# Tuning a minibinder against a Rhizobium response regulatory domain

The target is a response regulatory domain-containing protein from an unclassified Rhizobium.

Target sequence: MLAEDAVIELGFNVVGIAASRDEVPPFGRIEVAFVDCNLLDGPTGPDIGRELATAAVTVVFMTANPEILGDGVPKALGVISKPLLPLELTTVIQFAVDSRNGMKAVAPSRFRTFV

Starting minibinder: SAEEARRLRREIRRTYRAIRRAEPEQEAALLAELERLKRELRAVPTEEGTQIILIVRPPNLSPEELVAYYREFFQ

The two are predicted to dock like this:
Amino acid sequence: MLAEDAVIELGFNVVGIAASRDEVPPFGRIEVAFVDCNLLDGPTGPDIGRELATAAVTVVFMTANPEILGDGVPKALGVISKPLLPLELTTVIQFAVDSRNGMKAVAPSRFRTFV
Amino acid sequence: SAEEARRLRREIRRTYRAIRRAEPEQEAALLAELERLKRELRAVPTEEGTQIILIVRPPNLSPEELVAYYREFFQ
């Protein structure tokens, strides 16, 4: 299941799908972001995620290469490695939304928390 | 509007089902229709309380891979 399809099915709004830094919409329009470390313009996902998190966007990394994040990214929620099981994808999206909204939230067991 | 967003979500679900049963000559058009509907849904003004989510990922699926993926979407 693609992340955007899961977001749509949960009733949330996909503000955009960016494959490179220059496709990222203005940060003020973004509340939660799911970020792959490897993109069309190189392994720029960690930097994009850090910039978003610094701007108070709730950031979760979803990537086949979680090791590139080392001990973590300041202010980002954490990381889960791809591929995700179907339930893991729905769960991590709801977890990120609940966490942003100050609600008690349960992450998938494979999620590695940074904050 | 909320009504427009609900309509587009219904059309997206119908389009998922159509892709699952598509003949080969229909696949490209249905994938294009799905993308059009997703763009239209993104353009609907966000209602208060609806979470606004960015996806940052490479486009790593071919049209053939996308059709195969959507055929399994509702299993």

All structures and binding effects here are computed predictions, and none has been measured.

Round 1. The R9E+I52V+Y70R variant's predicted affinity drops sharply, and no reliable complex emerges. In the starting binder, Arg9 hydrogen-bonds to the target's backbone around Gly11, Ile52 lies against target Val15, and Tyr70 hydrogen-bonds to target Asp5. Glutamate cannot donate hydrogen bonds as arginine does, but any of the three mutations could be responsible.

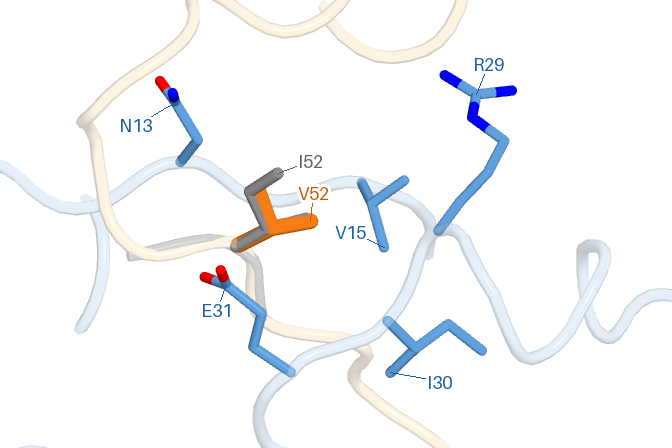
I52V near target Val15 and Glu31, with the old side chain gray, the new one orange and target residues blue. The close-ups each come from a single predicted structure, whose polar contacts are dashed; the description keeps to bonds found in a majority of the models.

Round 2. With V56N, modelled binding goes down steeply. The binder's Val56, just past its strand, makes backbone hydrogen bonds with target Phe34 and Asp36 while resting against Val35 and Leu39. The variant has no dependable pose, perhaps because a polar amide suits that greasy spot poorly.

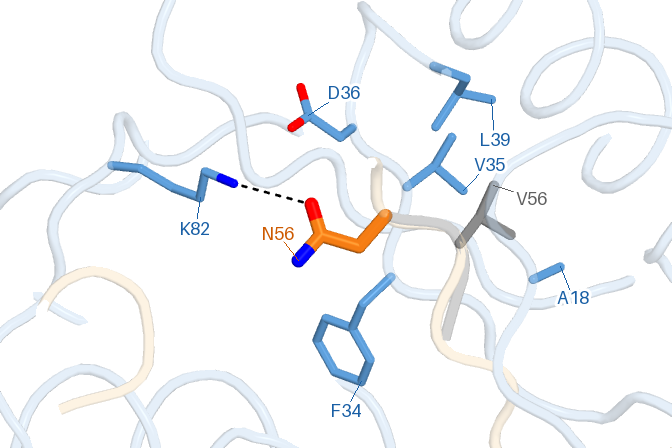
V56N beside target Phe34, Val35, Asp36 and Leu39.

Round 3. With I55N+P59F+F73H, the binder's expected affinity falls a long way. Its Ile55 had nestled among target Ala3, Ile17 and Phe34, its Pro59 against Ala19 and Leu40, and its Phe73 against Met1. Disturbing these nonpolar contacts together may explain why the model cannot place the variant with confidence.

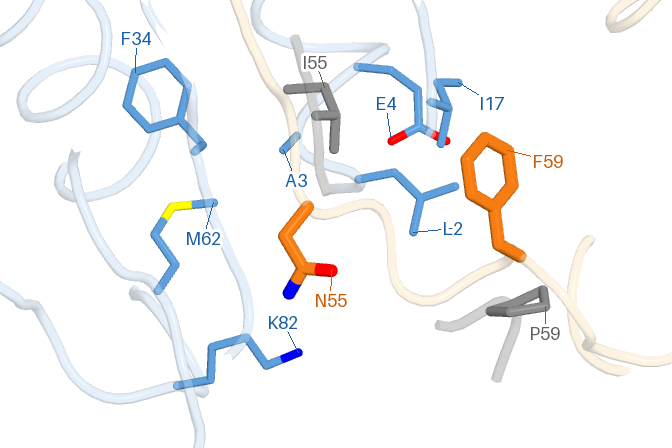
I55N and P59F overlaid on the earlier pose, near target Ala3, Ile17 and Phe34.

Round 4. The R13K variant's predicted affinity is maintained. Arg13, on the binder's first helix, only grazes target Glu9, and lysine keeps the charge without making a lasting contact. The starting design remains the current lead.

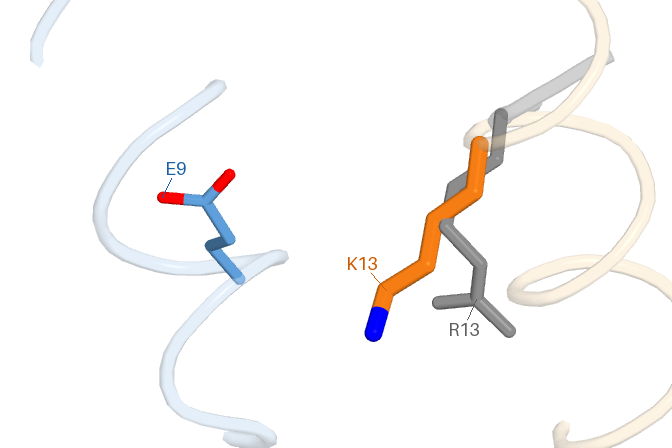
R13K near target Glu9.

Round 5. What happens to predicted binding with Y16R+K38M+V56N is that it plunges, leaving no trustworthy pose. The binder gives up Tyr16's hydrogen bond and Lys38's salt bridge, both to target Asp5. V56N was already very costly alone, so this says little about the other two.

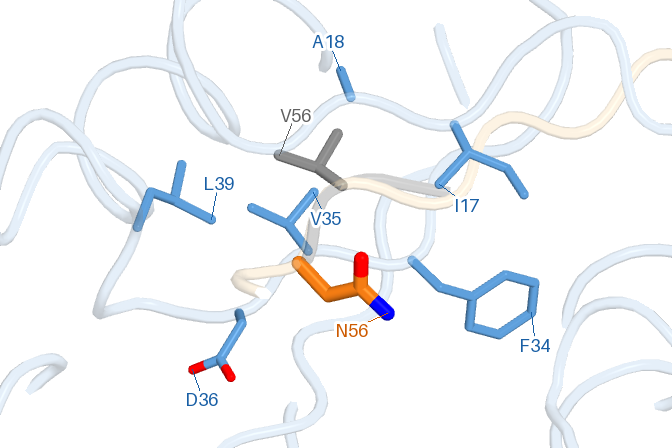
V56N with target Ala18, Phe34, Val35 and Leu39.

Round 6. With Y16E+T50S+P59V, computed affinity falls heavily, and the complex becomes uncertain. The binder's Thr50 had touched target Phe12, and its Pro59 had touched Ala19 and Leu40. Replacing Tyr16 with glutamate would put a negative charge beside target Asp5, a plausible problem that this combination cannot isolate.

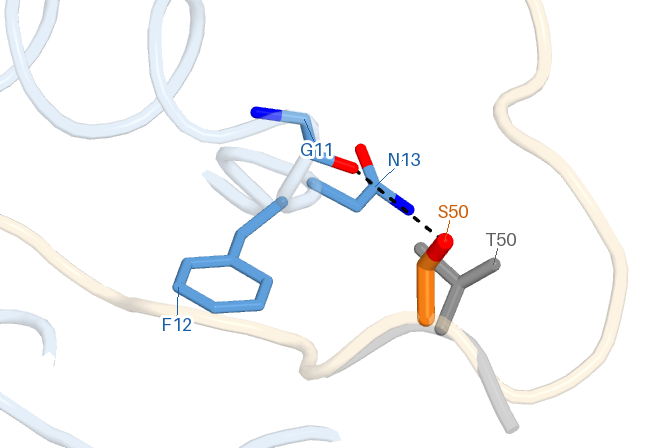
T50S beside target Gly11, Phe12 and Asn13.

Round 7. The K38P variant's modelled affinity decreases greatly, with no convincing pose. The binder's Lys38 had paired with target Asp5 and leaned on Ile8. Proline removes the charge and probably distorts the second helix, since it has no backbone NH to donate.

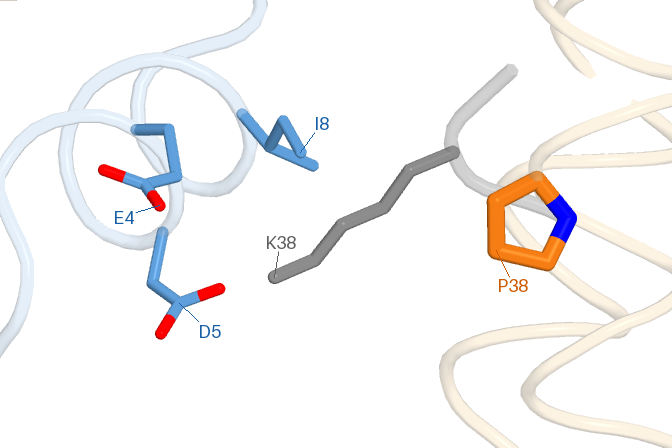
K38P overlaid on the earlier pose, facing target Glu4, Asp5 and Ile8.

Round 8. With I52V+I53V+V56N, predicted binding goes up dramatically, and this becomes the current lead. The binder's strand slides by one residue along the target. Val52 takes over Ile53's site by target Val7 and Phe34, while Val53 takes Leu54's site by Pro25, Ile30 and Ala33. Asn56 now makes a backbone hydrogen bond with target Ala18, away from Val35 and Leu39, which may be why it is now tolerated. The gain belongs to the three mutations as a set.

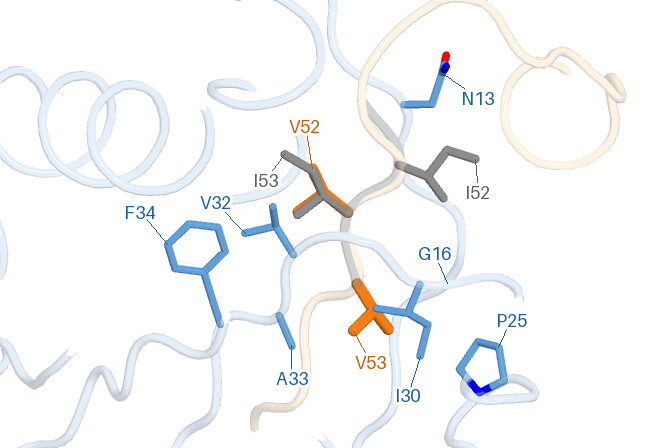
I52V and I53V among target Asn13, Pro25, Ile30, Ala33 and Phe34.

Round 9. With V52I, the binder's expected affinity falls drastically, and no reliable pose remains. Its Val52 had fitted against target Val7 and Phe34. Size alone is a weak explanation, since Ile53 occupied that site in the starting design, but valine may help favor the new strand alignment.

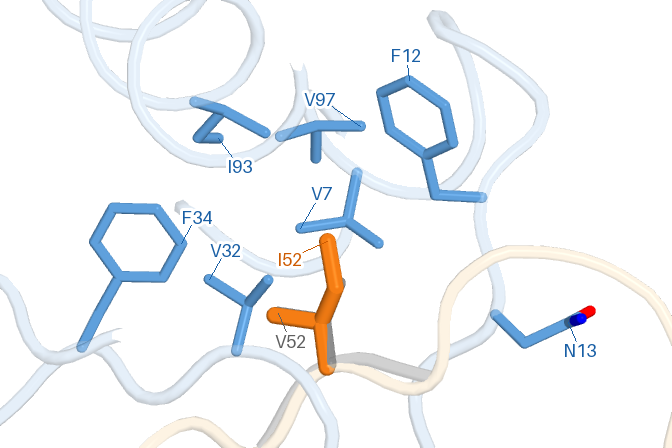
V52I near target Val7, Phe12, Val32 and Phe34.

Round 10. The Y70K variant's predicted affinity holds about level. On the binder's third helix, tyrosine's hydrogen bond to target Asp5 becomes a lysine salt bridge. With other contacts both gained and lost, the exchange looks roughly even, and the current lead stays.

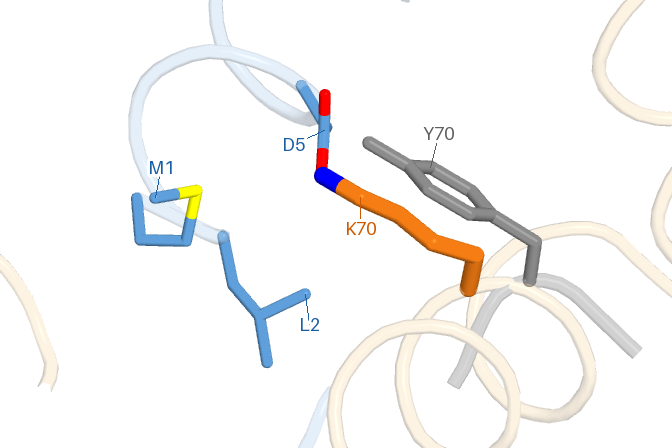
Y70K near target Met1, Leu2 and Asp5.

Round 11. What happens to modelled binding with V52H is that it goes far down. The pose shifts, and the binder's His52 leaves the site by target Val7 and Phe34. It hydrogen-bonds to target Asn13 and pairs its backbone with Glu31 and Val32, the partners position 52 originally had. A bulky polar ring seems incompatible with the newer alignment.

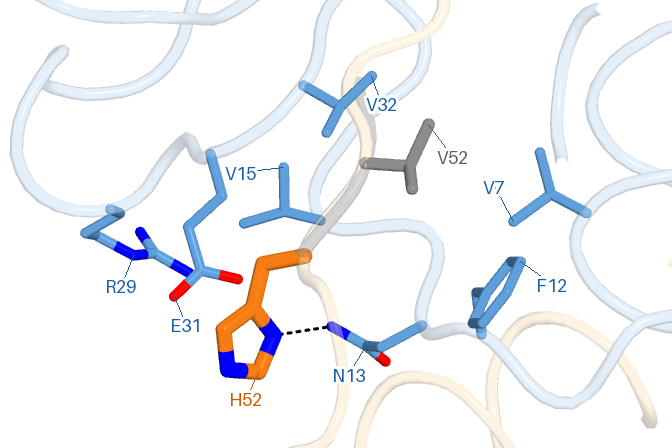
V52H with target Val7, Asn13, Glu31 and Val32.

Round 12. With K38I, computed affinity falls sharply and the pose becomes unreliable. In the current lead, Lys38 forms salt bridges with target Glu4 and Asp5. Isoleucine is much easier on a helix than proline, so losing the positive charge may be the problem both replacements share.

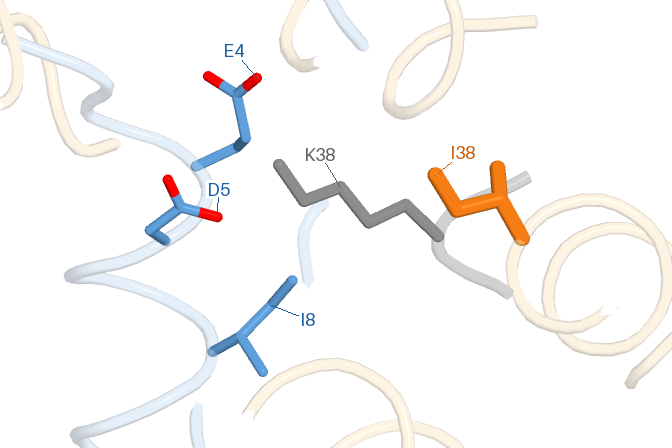
K38I overlaid on the earlier pose, by target Glu4, Asp5 and Ile8.

Round 13. The L41P variant's predicted affinity decreases steeply, and the model finds no settled complex. The binder's Leu41 had covered target Ile8. Proline offers less hydrophobic surface and likely bends the helix that also carries Lys38.

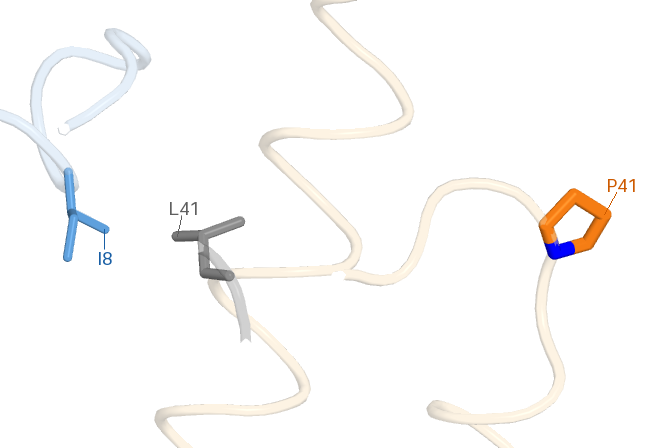
L41P overlaid on the earlier pose, next to target Ile8.

Round 14. With T46V, predicted binding goes up, giving a new current lead. This binder loop residue only brushes target Asn13 before and after, so its own contacts do not explain the gain. The effect may be indirect: the binder's Arg9 gains a hydrogen bond to target Ile8's backbone, its Lys38 touches Ile8, and its Arg42 forms a salt bridge with Glu4.

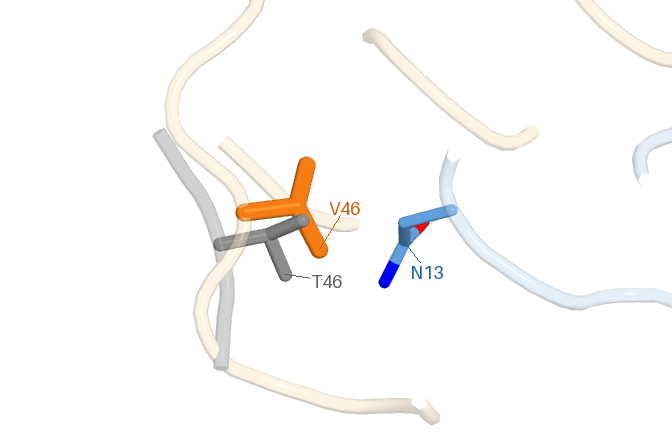
T46V beside target Asn13.

Round 15. With L61F, the binder's expected affinity stays about where it was. Leucine and phenylalanine at this loop position both rest against target Leu2, and the larger ring appears to add little. The mutation is not kept.

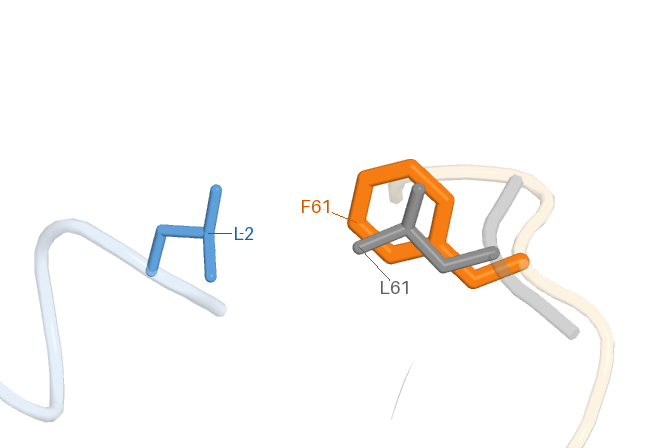
L61F beside target Leu2.

Round 16. The Y16L variant's modelled affinity decreases. The binder's Leu16 still touches target Asp5 and Glu9, but it has no hydroxyl to hydrogen-bond with Asp5. That missing bond is the likely cost, and Tyr16 stays.

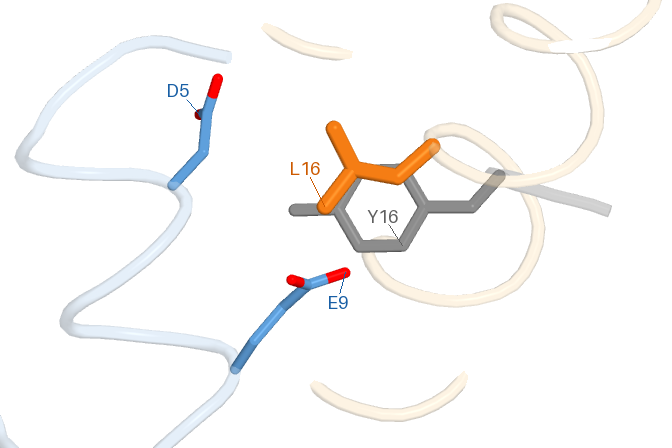
Y16L near target Asp5 and Glu9.

Round 17. What happens to predicted binding with V46Q+R57I+Y69F is that it stays put. The binder's Gln46 gains a hydrogen bond to target Asn13, its Ile57 keeps Leu39 and Leu40 but loses Asn38, and its Phe69 touches Met1 as well as Leu2. Gains and losses could be cancelling, and the current lead is unchanged.

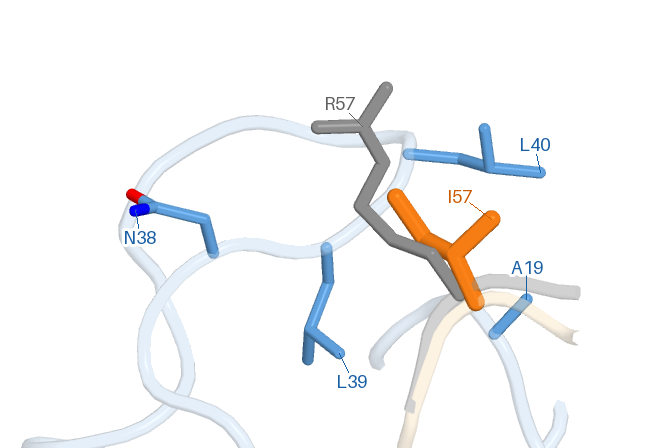
R57I among target Ala19, Asn38, Leu39 and Leu40.

Round 18. With Y70K, now on the lead carrying Val46, computed affinity falls markedly. Lysine again forms a salt bridge with target Asp5, while the binder's Arg13 loses its pairing with target Glu9 and its Arg42 loses touch with Val14. The local contacts do not explain the contrast with round 10, so a neutral result may not transfer between backgrounds.

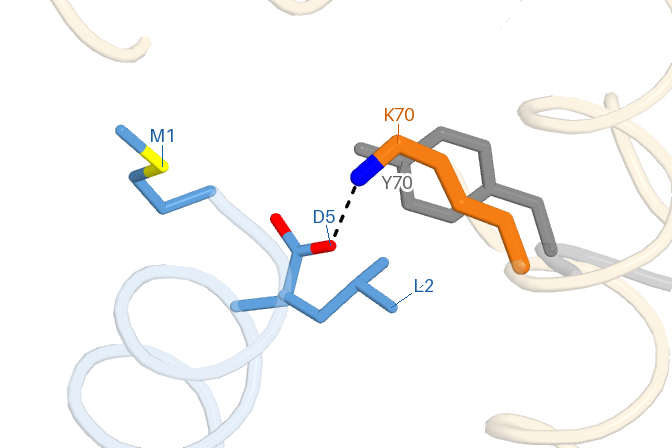
Y70K facing target Met1, Leu2 and Asp5.

Round 19. The L54F variant's predicted affinity decreases. The binder's Phe54 keeps leucine's contacts with target Ala3, Glu4 and Phe34 and reaches Val7 and Val14 too, while its Lys38 loses the salt bridge to Glu4. The ring may crowd the site despite touching more of it.

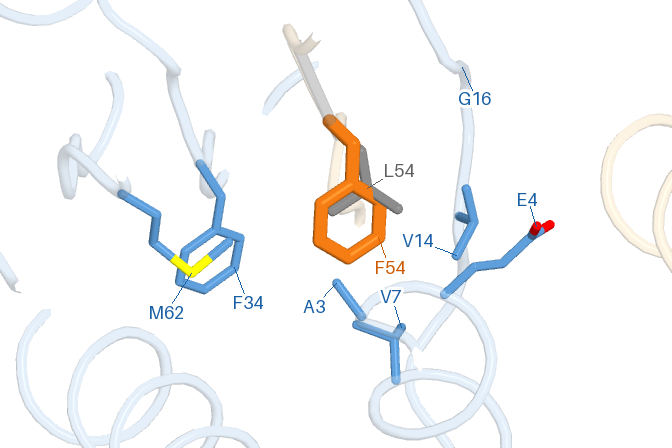
L54F among target Ala3, Glu4, Val7, Val14 and Phe34.

The best design is the lead from round 14, carrying T46V+I52V+I53V+V56N. It has a confidently modelled interface and is predicted to bind far better than the starting design.

Final sequence: SAEEARRLRREIRRTYRAIRRAEPEQEAALLAELERLKRELRAVPVEEGTQVVLINRPPNLSPEELVAYYREFFQ

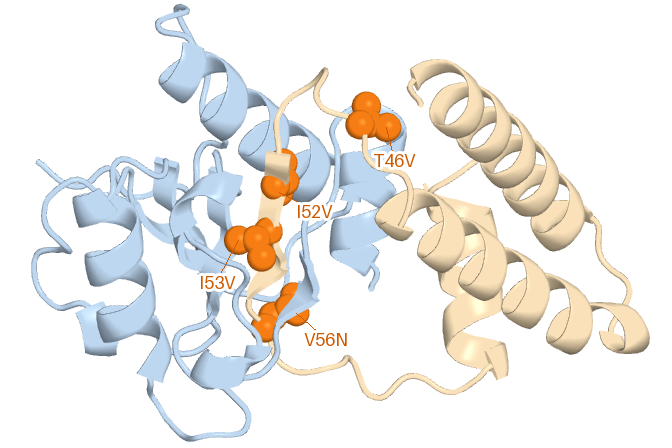
The final complex, with the target pale blue, the binder pale orange and the side chains that differ from the start as orange spheres.

The predictions favor a binder strand that pairs with the target's backbone on both sides, along Asn13 to Ala18 and Glu31 to Asp36. In the preferred alignment, modest aliphatic side chains carry the core: Val52 by target Val7 and Phe34, Val53 by Pro25 and Ile30, Leu54 by Ala3 and Phe34, and Ile55 by Val35 and Leu39. Enlarging 52 or 54 is disfavored, and Asn56 fares well only alongside both valines.

Around that core, the target's acidic Glu4, Asp5 and Glu9 suit positive charges and hydrogen-bond donors, particularly the binder's Lys38 and Tyr16, with Tyr70 the safer choice at its position. The models also favor keeping binder Arg9 against the target's backbone, Leu41 over target Ile8, and valine over threonine at 46. They argue against proline in the second helix, removing the charge at 38, and assuming that more contacts will raise predicted affinity.